# Antibody Fv design against a RelE/ParE family toxin

The starting design is an antibody Fv that sits across a positively charged helix of its target, a RelE/ParE family toxin from a type II toxin-antitoxin system.

Target sequence: MVRSVSRYSEIVILSWGNDDAKAVFEGRSPRAVPTMILKRARRILAQLNAAAVIGDMGSPPGNMLHKLKGTNTWAVRVNEQHRVTLQWTDEGPEEVRLGDYH

Starting design: VH: EVQLVQSGAEVKKPGESLKISCRGSGYSLDYYYTGWVRQMPGKGLEWMGIIYLRRDIIRYSPSFQGQVTISADKSINTAYLQWSSLKASDTAMYYCARDDDDDGGFAADFDYWGQGTLVTVSS VL: DIQMTQSPSSLSASVGDRVTITCRASQSIGILLNWYQQKPGKTPKLLIYAARFRDSGVPSRFSGSGSGTDFTLTISSLQPEDFATYYCQQQYGRRLYSFGQGTKVEIK

This is the structural model for those sequences.
Amino acid sequence: MVRSVSRYSEIVILSWGNDDAKAVFEGRSPRAVPTMILKRARRILAQLNAAAVIGDMGSPPGNMLHKLKGTNTWAVRVNEQHRVTLQWTDEGPEEVRLGDYH
Amino acid sequence: EVQLVQSGAEVKKPGESLKISCRGSGYSLDYYYTGWVRQMPGKGLEWMGIIYLRRDIIRYSPSFQGQVTISADKSINTAYLQWSSLKASDTAMYYCARDDDDDGGFAADFDYWGQGTLVTVSS
Amino acid sequence: DIQMTQSPSSLSASVGDRVTITCRASQSIGILLNWYQQKPGKTPKLLIYAARFRDSGVPSRFSGSGSGTDFTLTISSLQPEDFATYYCQQQYGRRLYSFGQGTKVEIK
Repeated sequence: MVRSVSRYSEIVILSWGNDDAKAVFEGRSPRAVPTMILKRARRILAQLNAAAVIGDMGSPPGNMLHKLKGTNTWAVRVNEQHRVTLQWTDEGPEEVRLGDYH
Repeated sequence: EVQLVQSGAEVKKPGESLKISCRGSGYSLDYYYTGWVRQMPGKGLEWMGIIYLRRDIIRYSPSFQGQVTISADKSINTAYLQWSSLKASDTAMYYCARDDDDDGGFAADFDYWGQGTLVTVSS
Repeated sequence: DIQMTQSPSSLSASVGDRVTITCRASQSIGILLNWYQQKPGKTPKLLIYAARFRDSGVPSRFSGSGSGTDFTLTISSLQPEDFATYYCQQQYGRRLYSFGQGTKVEIK
């Protein structure tokens, strides 16, 4: 058994690429993050923290999981303007970032 | 304000056709998934299918594939659920609901619901 | 197809009681589970998303927990307005977003 229910309540995200991602994950509402995306961003970050493999982030299909060309960076869609990006490592997700796509 | 307003209650006989409606206001139906949910008398919620016009997506639960037709008319911001030949077992409350994603990222978070349409099919 | 099984099917409780409702998925769904409340004669209302987060305006006495296959909705101190039927719903399936069969919470 790998990354089972015995790991709920542990933080498995290893590092944060910006303060906004950490704040939203911790249940806060940072000023720079529009209120209308908090629900989806919170779900995506919680889902990432529970993921056993990066492929877990492929559901629901609206996540539009993809790898950025020529990198180890993965992107998960929050909406048309916002996304979560991360480095998927053997030890777990690192440099987790919530930001404007453009 | 976001609202979904459904057509009124229907009393029908077996074999008759029926088309019920769900009109959205406060948003454009083109940019959101609209789902249909059945609730038989005294029973739980059953997901029937979804429609998303912007990408021409219509998907049905396997239990409802071929049993109903989901459609929409974007010019009047309305989704539809339709039977070609009703059965007594179609007696139920039917809800439409909007997914919470405003740009095509379906999440199945149904946080806006129509008031329901009661369909009664009896001899 | 992902089957969602709730227990109990119904329960009777008094105002002030702690109420626990469970939902089991036929396969792992991570945290992709919602809880809905439906009062008699009313439309369903989203309470909890992603297994544990309260939707806007939902009282703090409602909490969700779990991941994988086993999930719990807890009402810490039951209020008169909480007598309703509660449904879980999985969001993991690509085209199949099944509900549990419901748990009816009744006044004792």

Numbering is sequential along each chain, and residues labelled VH or VL belong to the binder. In CDR-H3, VH Asp100 through Asp103 form salt bridges with target Lys39, Arg40 and Arg77. VL supplies most of the packing, covering target Arg42, Arg43, Ala46 and Gln47 on the helix and Ser59 and Pro60 on a nearby loop. All structures and binding effects here are computed and would need confirming by experiment.

Each step mutates the best design so far, called the reference, and is compared with it.

Step 1. With VL Leu32 to Asn and VL Arg52 to Thr in place, the binder is predicted to underperform the reference. VL Leu32, in CDR-L1, lies against target Arg43, Gln47, Ser59 and Pro60, whereas VL Arg52, in CDR-L2, only grazes target Ala46. The mutant has no reliable pose to inspect, but a small polar side chain plausibly fills the space between helix and loop less well. Neither mutation is kept.

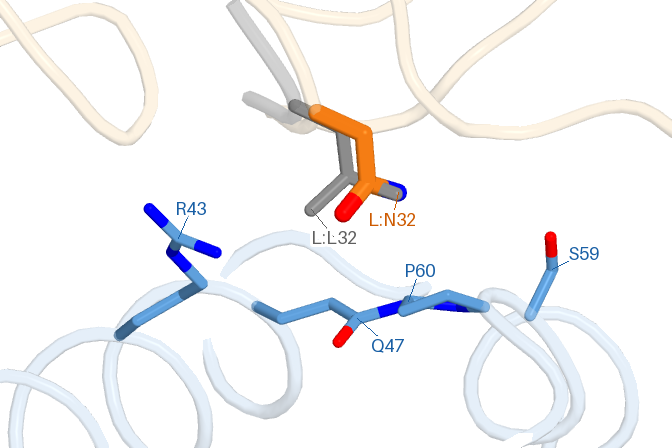
VL Leu32 to Asn, with the old side chain in gray, the new one in orange, and target Arg43, Gln47, Ser59 and Pro60 in blue. Dashes in these pictures mark polar contacts in a single prediction; the discussion ignores those that don't recur across predictions.

Step 2. With VH Tyr33 to Trp applied, binding is expected to be maintained. Neither ring makes a lasting target contact from this CDR-H1 position, so the extra bulk appears to add nothing. VL Leu32 loses its packing against target Arg43 at no evident cost. The reference stays as it is.

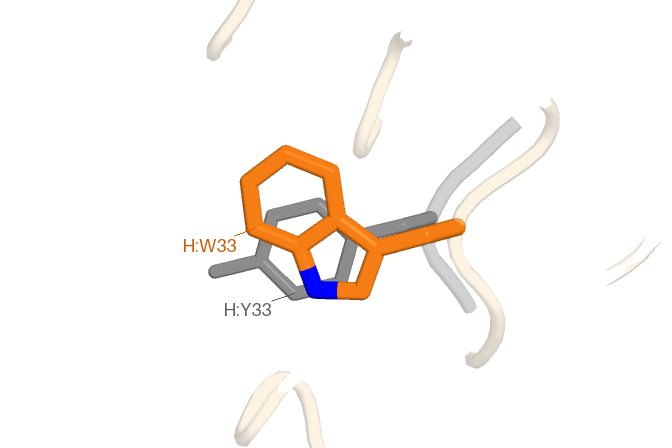
VH Tyr33 to Trp, with no target residue near enough to draw.

Step 3. If we introduce VH Asp101 to Tyr and VL Leu32 to His, the prediction is much looser binding. VH Asp101 pairs with target Arg40 and Arg77, and tyrosine has no charge to offer them. Histidine also puts a more polar group where leucine packs. No trustworthy pose emerges, so the blame cannot be divided, and both mutations are dropped.

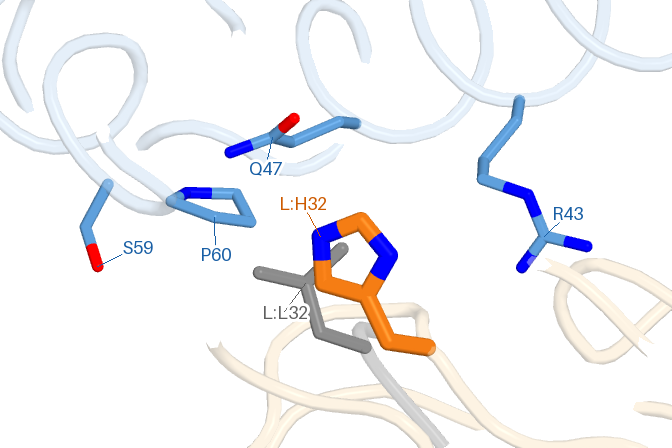
VL Leu32 to His beside target Arg43, Gln47, Ser59 and Pro60.

Step 4. With VL Ile31 to Asn and VL Tyr49 to Gln in place, the modelled binder falls far short of the reference. VL Ile31, in CDR-L1, rests on target Ala46 and Gln47. VL Tyr49, a framework residue, lies against target Lys39 and hydrogen-bonds to Arg42. Replacing both with amides probably removes useful packing surface, although the mutant cannot be placed with confidence. The reference is unchanged.

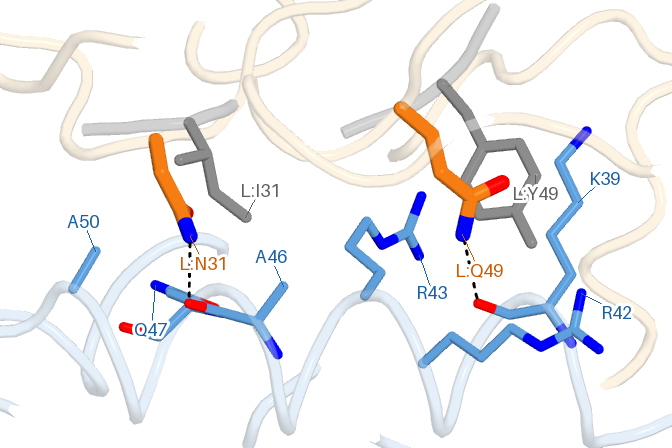
VL Ile31 to Asn and VL Tyr49 to Gln beside target Lys39, Arg42, Ala46 and Gln47.

Step 5. With VL Ile31 to Val and VL Leu96 to Gly applied, predicted binding is enhanced. Valine is still branched and hydrophobic, and preserves the packing against target Ala46 and Gln47. VL position 96, in CDR-L3, has no stable target contact before or after. The contacts do not explain the gain or show which mutation supplies it. Both enter the reference.

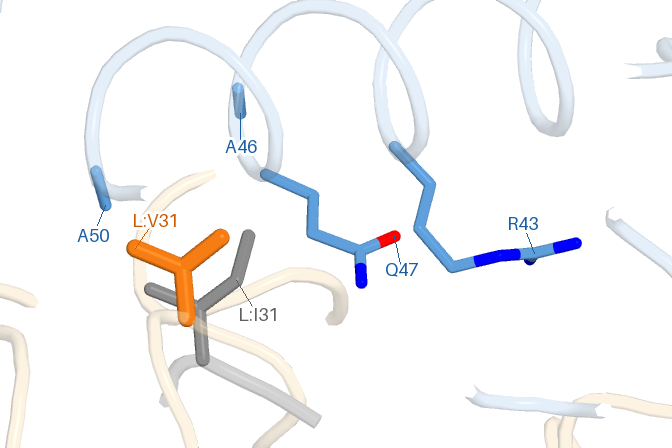
VL Ile31 to Val beside target Arg43, Ala46, Gln47 and Ala50.

Step 6. If we introduce VH Gly105 to Asp, VH Phe106 to Arg and VL Gly30 to Ser, we can expect tighter binding. In CDR-H3, VH Arg106 packs against target Pro60, which phenylalanine only brushes. The other positions stay peripheral, with VH Asp105 just reaching target Gly62 and VL Ser30 just reaching target Gln47. The pose also shifts: VL Phe53 meets target Gly27, VH Asp103 loses its hydrogen bond and packing with target Glu80, and VH Asp109 stops packing against target Lys39. Arginine's reach may help, but its effect is not isolated. All three mutations carry forward.

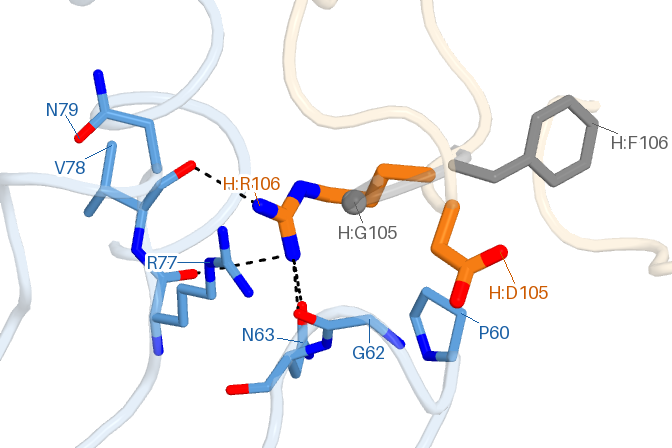
VH Phe106 to Arg and VH Gly105 to Asp near target Pro60, Gly62, Asn63 and Arg77.

Step 7. With VL Leu32 to Tyr in place, the binder is predicted to outperform the reference. In the current pose, leucine lies against target Arg43 and Gln47. Tyrosine packs against target Gln47 and Pro60 and adds a hydrogen bond to Gln47. It probably suits this partly polar site by combining a broad ring with a far-reaching hydroxyl, which the shorter asparagine and histidine cannot offer. Tyrosine joins the reference.

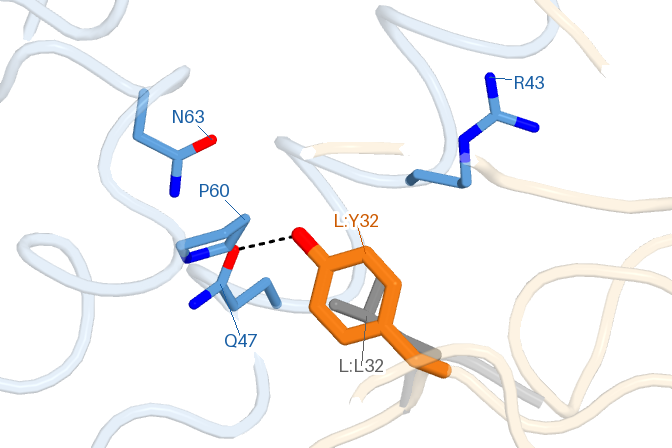
VL Leu32 to Tyr beside target Arg43, Gln47, Pro60 and Asn63.

Step 8. With VL Tyr49 to Arg and VL Phe53 to Trp applied, computed binding is greatly reduced. VL Arg49 gives up tyrosine's packing and its hydrogen bond to target Arg42, and brings a positive charge close to target Lys39. In CDR-L2, VL Trp53 still covers target Arg42 and Ala46 but trades Phe25 for Gly27. The pose moves, and despite a new salt bridge from VH Asp99 to target Lys39, those from VH Asp100 to target Arg43 and VH Asp103 to target Arg77 break. Charge repulsion is a likely contributor, though the larger ring may also matter. Both mutations are discarded.

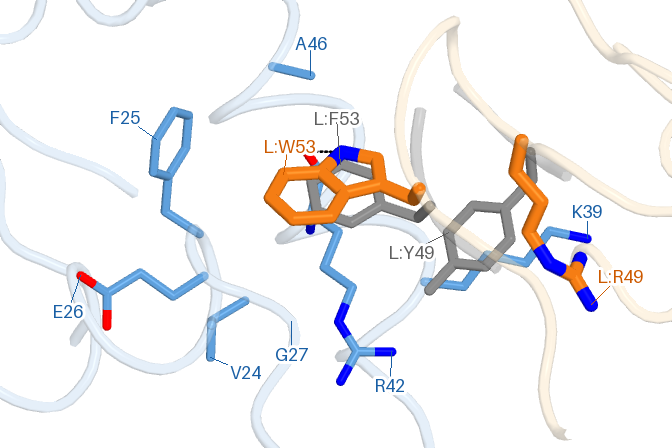
VL Phe53 to Trp and VL Tyr49 to Arg near target Phe25, Gly27, Lys39, Arg42 and Ala46.

Step 9. If we introduce VL Phe53 to Leu alone, modelled binding becomes much looser. Phenylalanine spans target Phe25, Arg42 and Ala46, while leucine retains only Arg42. Hydrophobicity alone seems insufficient here, since covering this patch apparently takes a broad, flat ring. Phenylalanine stays.

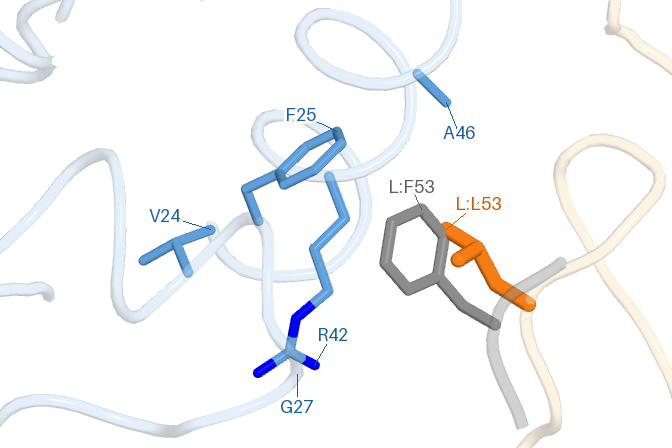
VL Phe53 to Leu beside target Phe25, Arg42 and Ala46.

Step 10. With VH Ala107 to Gly in place, the binder is predicted to outperform the reference by a wide margin. Alanine has no persistent target contact, and glycine only skims target Arg43. Elsewhere, VL Tyr92 gains packing against target Pro60, VH Arg106 comes near the like-charged target Arg40, and VH Asp103 loses its salt bridge to target Arg77. These mixed changes do not account for so large a gain. Glycine may let CDR-H3 adopt a backbone shape that fits better. This design becomes the reference.

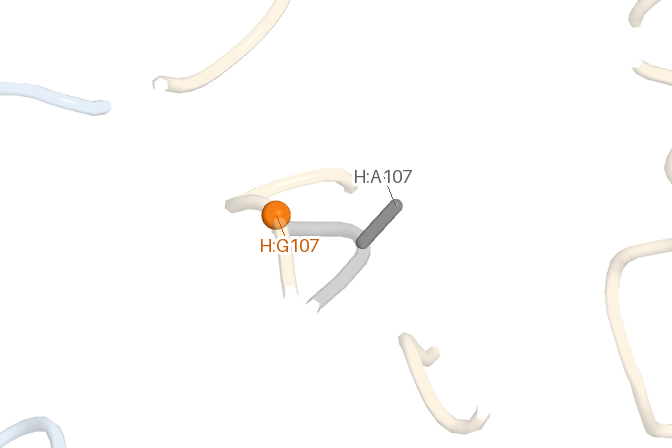
VH Ala107 to Gly, with no target residue near enough to draw.

Step 11. With VL Arg52 to Glu and VL Tyr92 to Thr applied, binding is expected to be sharply reduced. VL Arg52 now rests on target Phe25, whereas glutamate merely grazes target Ala46. In CDR-L3, threonine loses tyrosine's hydrogen bond to target Ser59 and its packing against Pro60. Both replacements are shorter and probably fail to reach their partners, and either loss could dominate. Neither is retained.

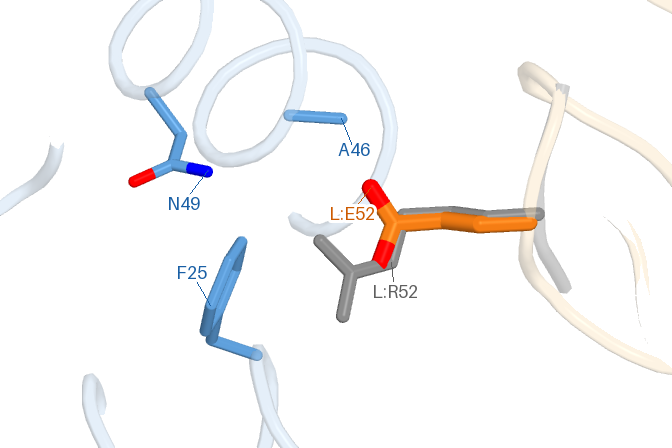
VL Arg52 to Glu near target Phe25, Ala46 and Asn49.

Step 12. If we introduce VL Tyr49 to Gly, the prediction is looser binding. Removing the side chain removes the packing against target Lys39 and Arg42 and the hydrogen bond to Arg42. New contacts from VH Asp100 to target Lys39 and from the VH Gly107 backbone to target Arg43 apparently do not compensate. This single mutation suggests that the framework tyrosine matters in itself, and the reference keeps it.

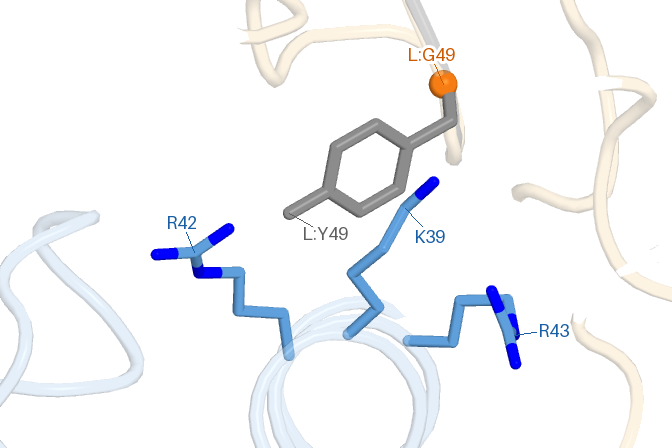
VL Tyr49 to Gly beside target Lys39, Arg42 and Arg43.

Step 13. With VL Ala50 to Pro in place, the modelled binder greatly underperforms the reference. Both residues sit against target Arg43. VL Asp55 even gains a salt bridge to target Lys39, and VH Arg106 is no longer close to target Arg40, so the contacts do not explain the drop. Proline's rigid ring and missing backbone NH may strain the CDR-L2 turn. Alanine is retained.

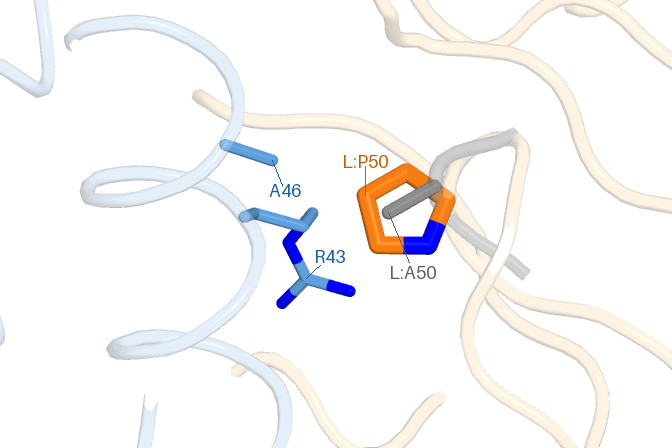
VL Ala50 to Pro beside target Arg43 and Ala46.

Step 14. With VH Asp100 to Leu and VL Ser30 to Trp applied, predicted binding is much reduced. VH Asp100 forms salt bridges with target Lys39 and Arg43, while leucine finds no lasting partner. VL Trp30 reaches target Asp56, and CDR-H3 gains a salt bridge to target Arg77 and hydrogen bonds to the Gly62 backbone, but VL Tyr92 stops packing against target Pro60. The lost charge pairing probably outweighs the additions, though tryptophan may carry its own cost. Both mutations are dropped.

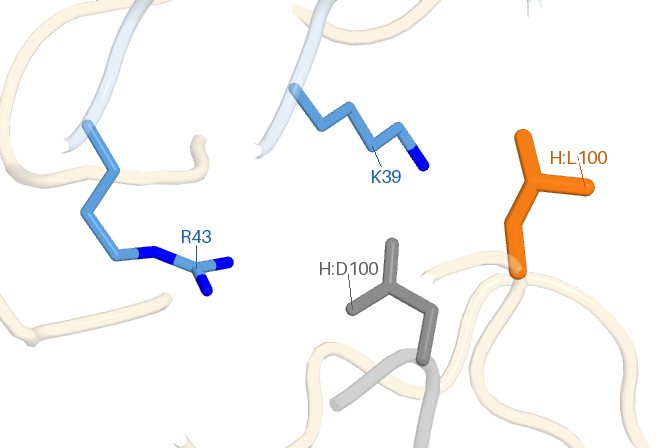
VH Asp100 to Leu beside target Lys39 and Arg43.

Step 15. If we introduce VH Arg106 to Trp and VH Ala108 to Asn, we can expect looser binding. In the reference, VH Arg106 lies along target Pro60, Gly62 and Asn63 and hydrogen-bonds to the backbone of target Arg77 and Val78. Tryptophan keeps none of this. VH Asn108 packs against and hydrogen-bonds to target Arg43, which alanine only brushes, but VH Asp100 loses its salt bridges to target Lys39 and Arg43. These losses seem to outweigh the gains, which include a restored salt bridge from VH Asp103 to target Arg77. The reference stands.

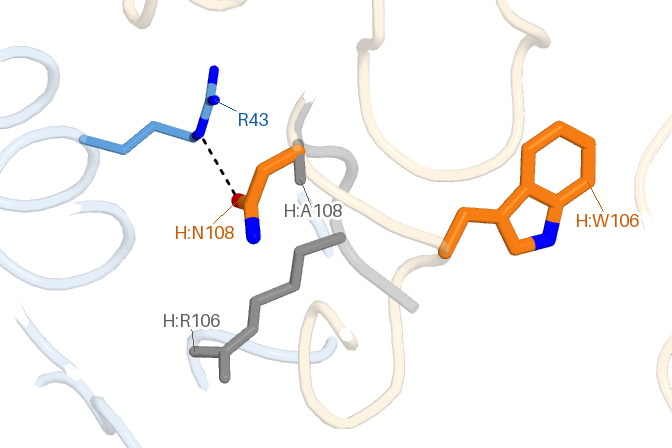
VH Arg106 to Trp and VH Ala108 to Asn near target Arg43, with the old binder laid onto the new pose.

The best design overall is the one from step 10, which has a confidently modelled interface and is predicted to bind far better than the start. It carries VH Gly105 to Asp, Phe106 to Arg and Ala107 to Gly, together with VL Gly30 to Ser, Ile31 to Val, Leu32 to Tyr and Leu96 to Gly.

Final design: VH: EVQLVQSGAEVKKPGESLKISCRGSGYSLDYYYTGWVRQMPGKGLEWMGIIYLRRDIIRYSPSFQGQVTISADKSINTAYLQWSSLKASDTAMYYCARDDDDDGDRGADFDYWGQGTLVTVSS VL: DIQMTQSPSSLSASVGDRVTITCRASQSISVYLNWYQQKPGKTPKLLIYAARFRDSGVPSRFSGSGSGTDFTLTISSLQPEDFATYYCQQQYGRRGYSFGQGTKVEIK

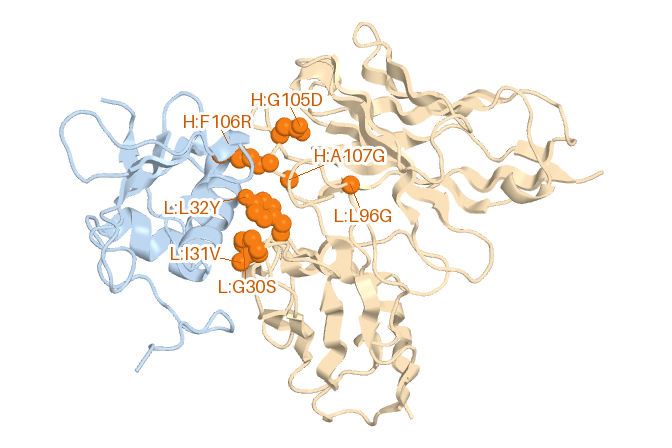
The whole final complex, with the target in pale blue, the binder in pale orange and the side chains that differ from the start as orange spheres.

Against this target, the predictions favor an acidic CDR-H3 facing the basic helix, with VH Asp100 and Asp109 pairing with target Lys39 and Arg43, and VH Asp102 with target Arg40. They also favor glycine at VH 107 and a long hydrogen-bond donor at VH 106, where arginine reaches the target backbone despite nearby positive charges.

On VL, they favor aromatic rings: Phe53 over target Phe25, Arg42 and Ala46, and tyrosines at VL 32, 49 and 92, which pack while hydrogen-bonding to target Gln47, Arg42 and Ser59, respectively. Compact nonpolar side chains suit VL 31 and 50, and VL Arg52 adds packing against target Phe25.

The clearest changes to avoid are removing the ring at VL 49 or 53 and placing proline at VL 50. Combined mutations also argue, less directly, against removing the charge at VH 100, putting a positive charge beside target Lys39, and using short polar side chains at VL 31, 32 or 92.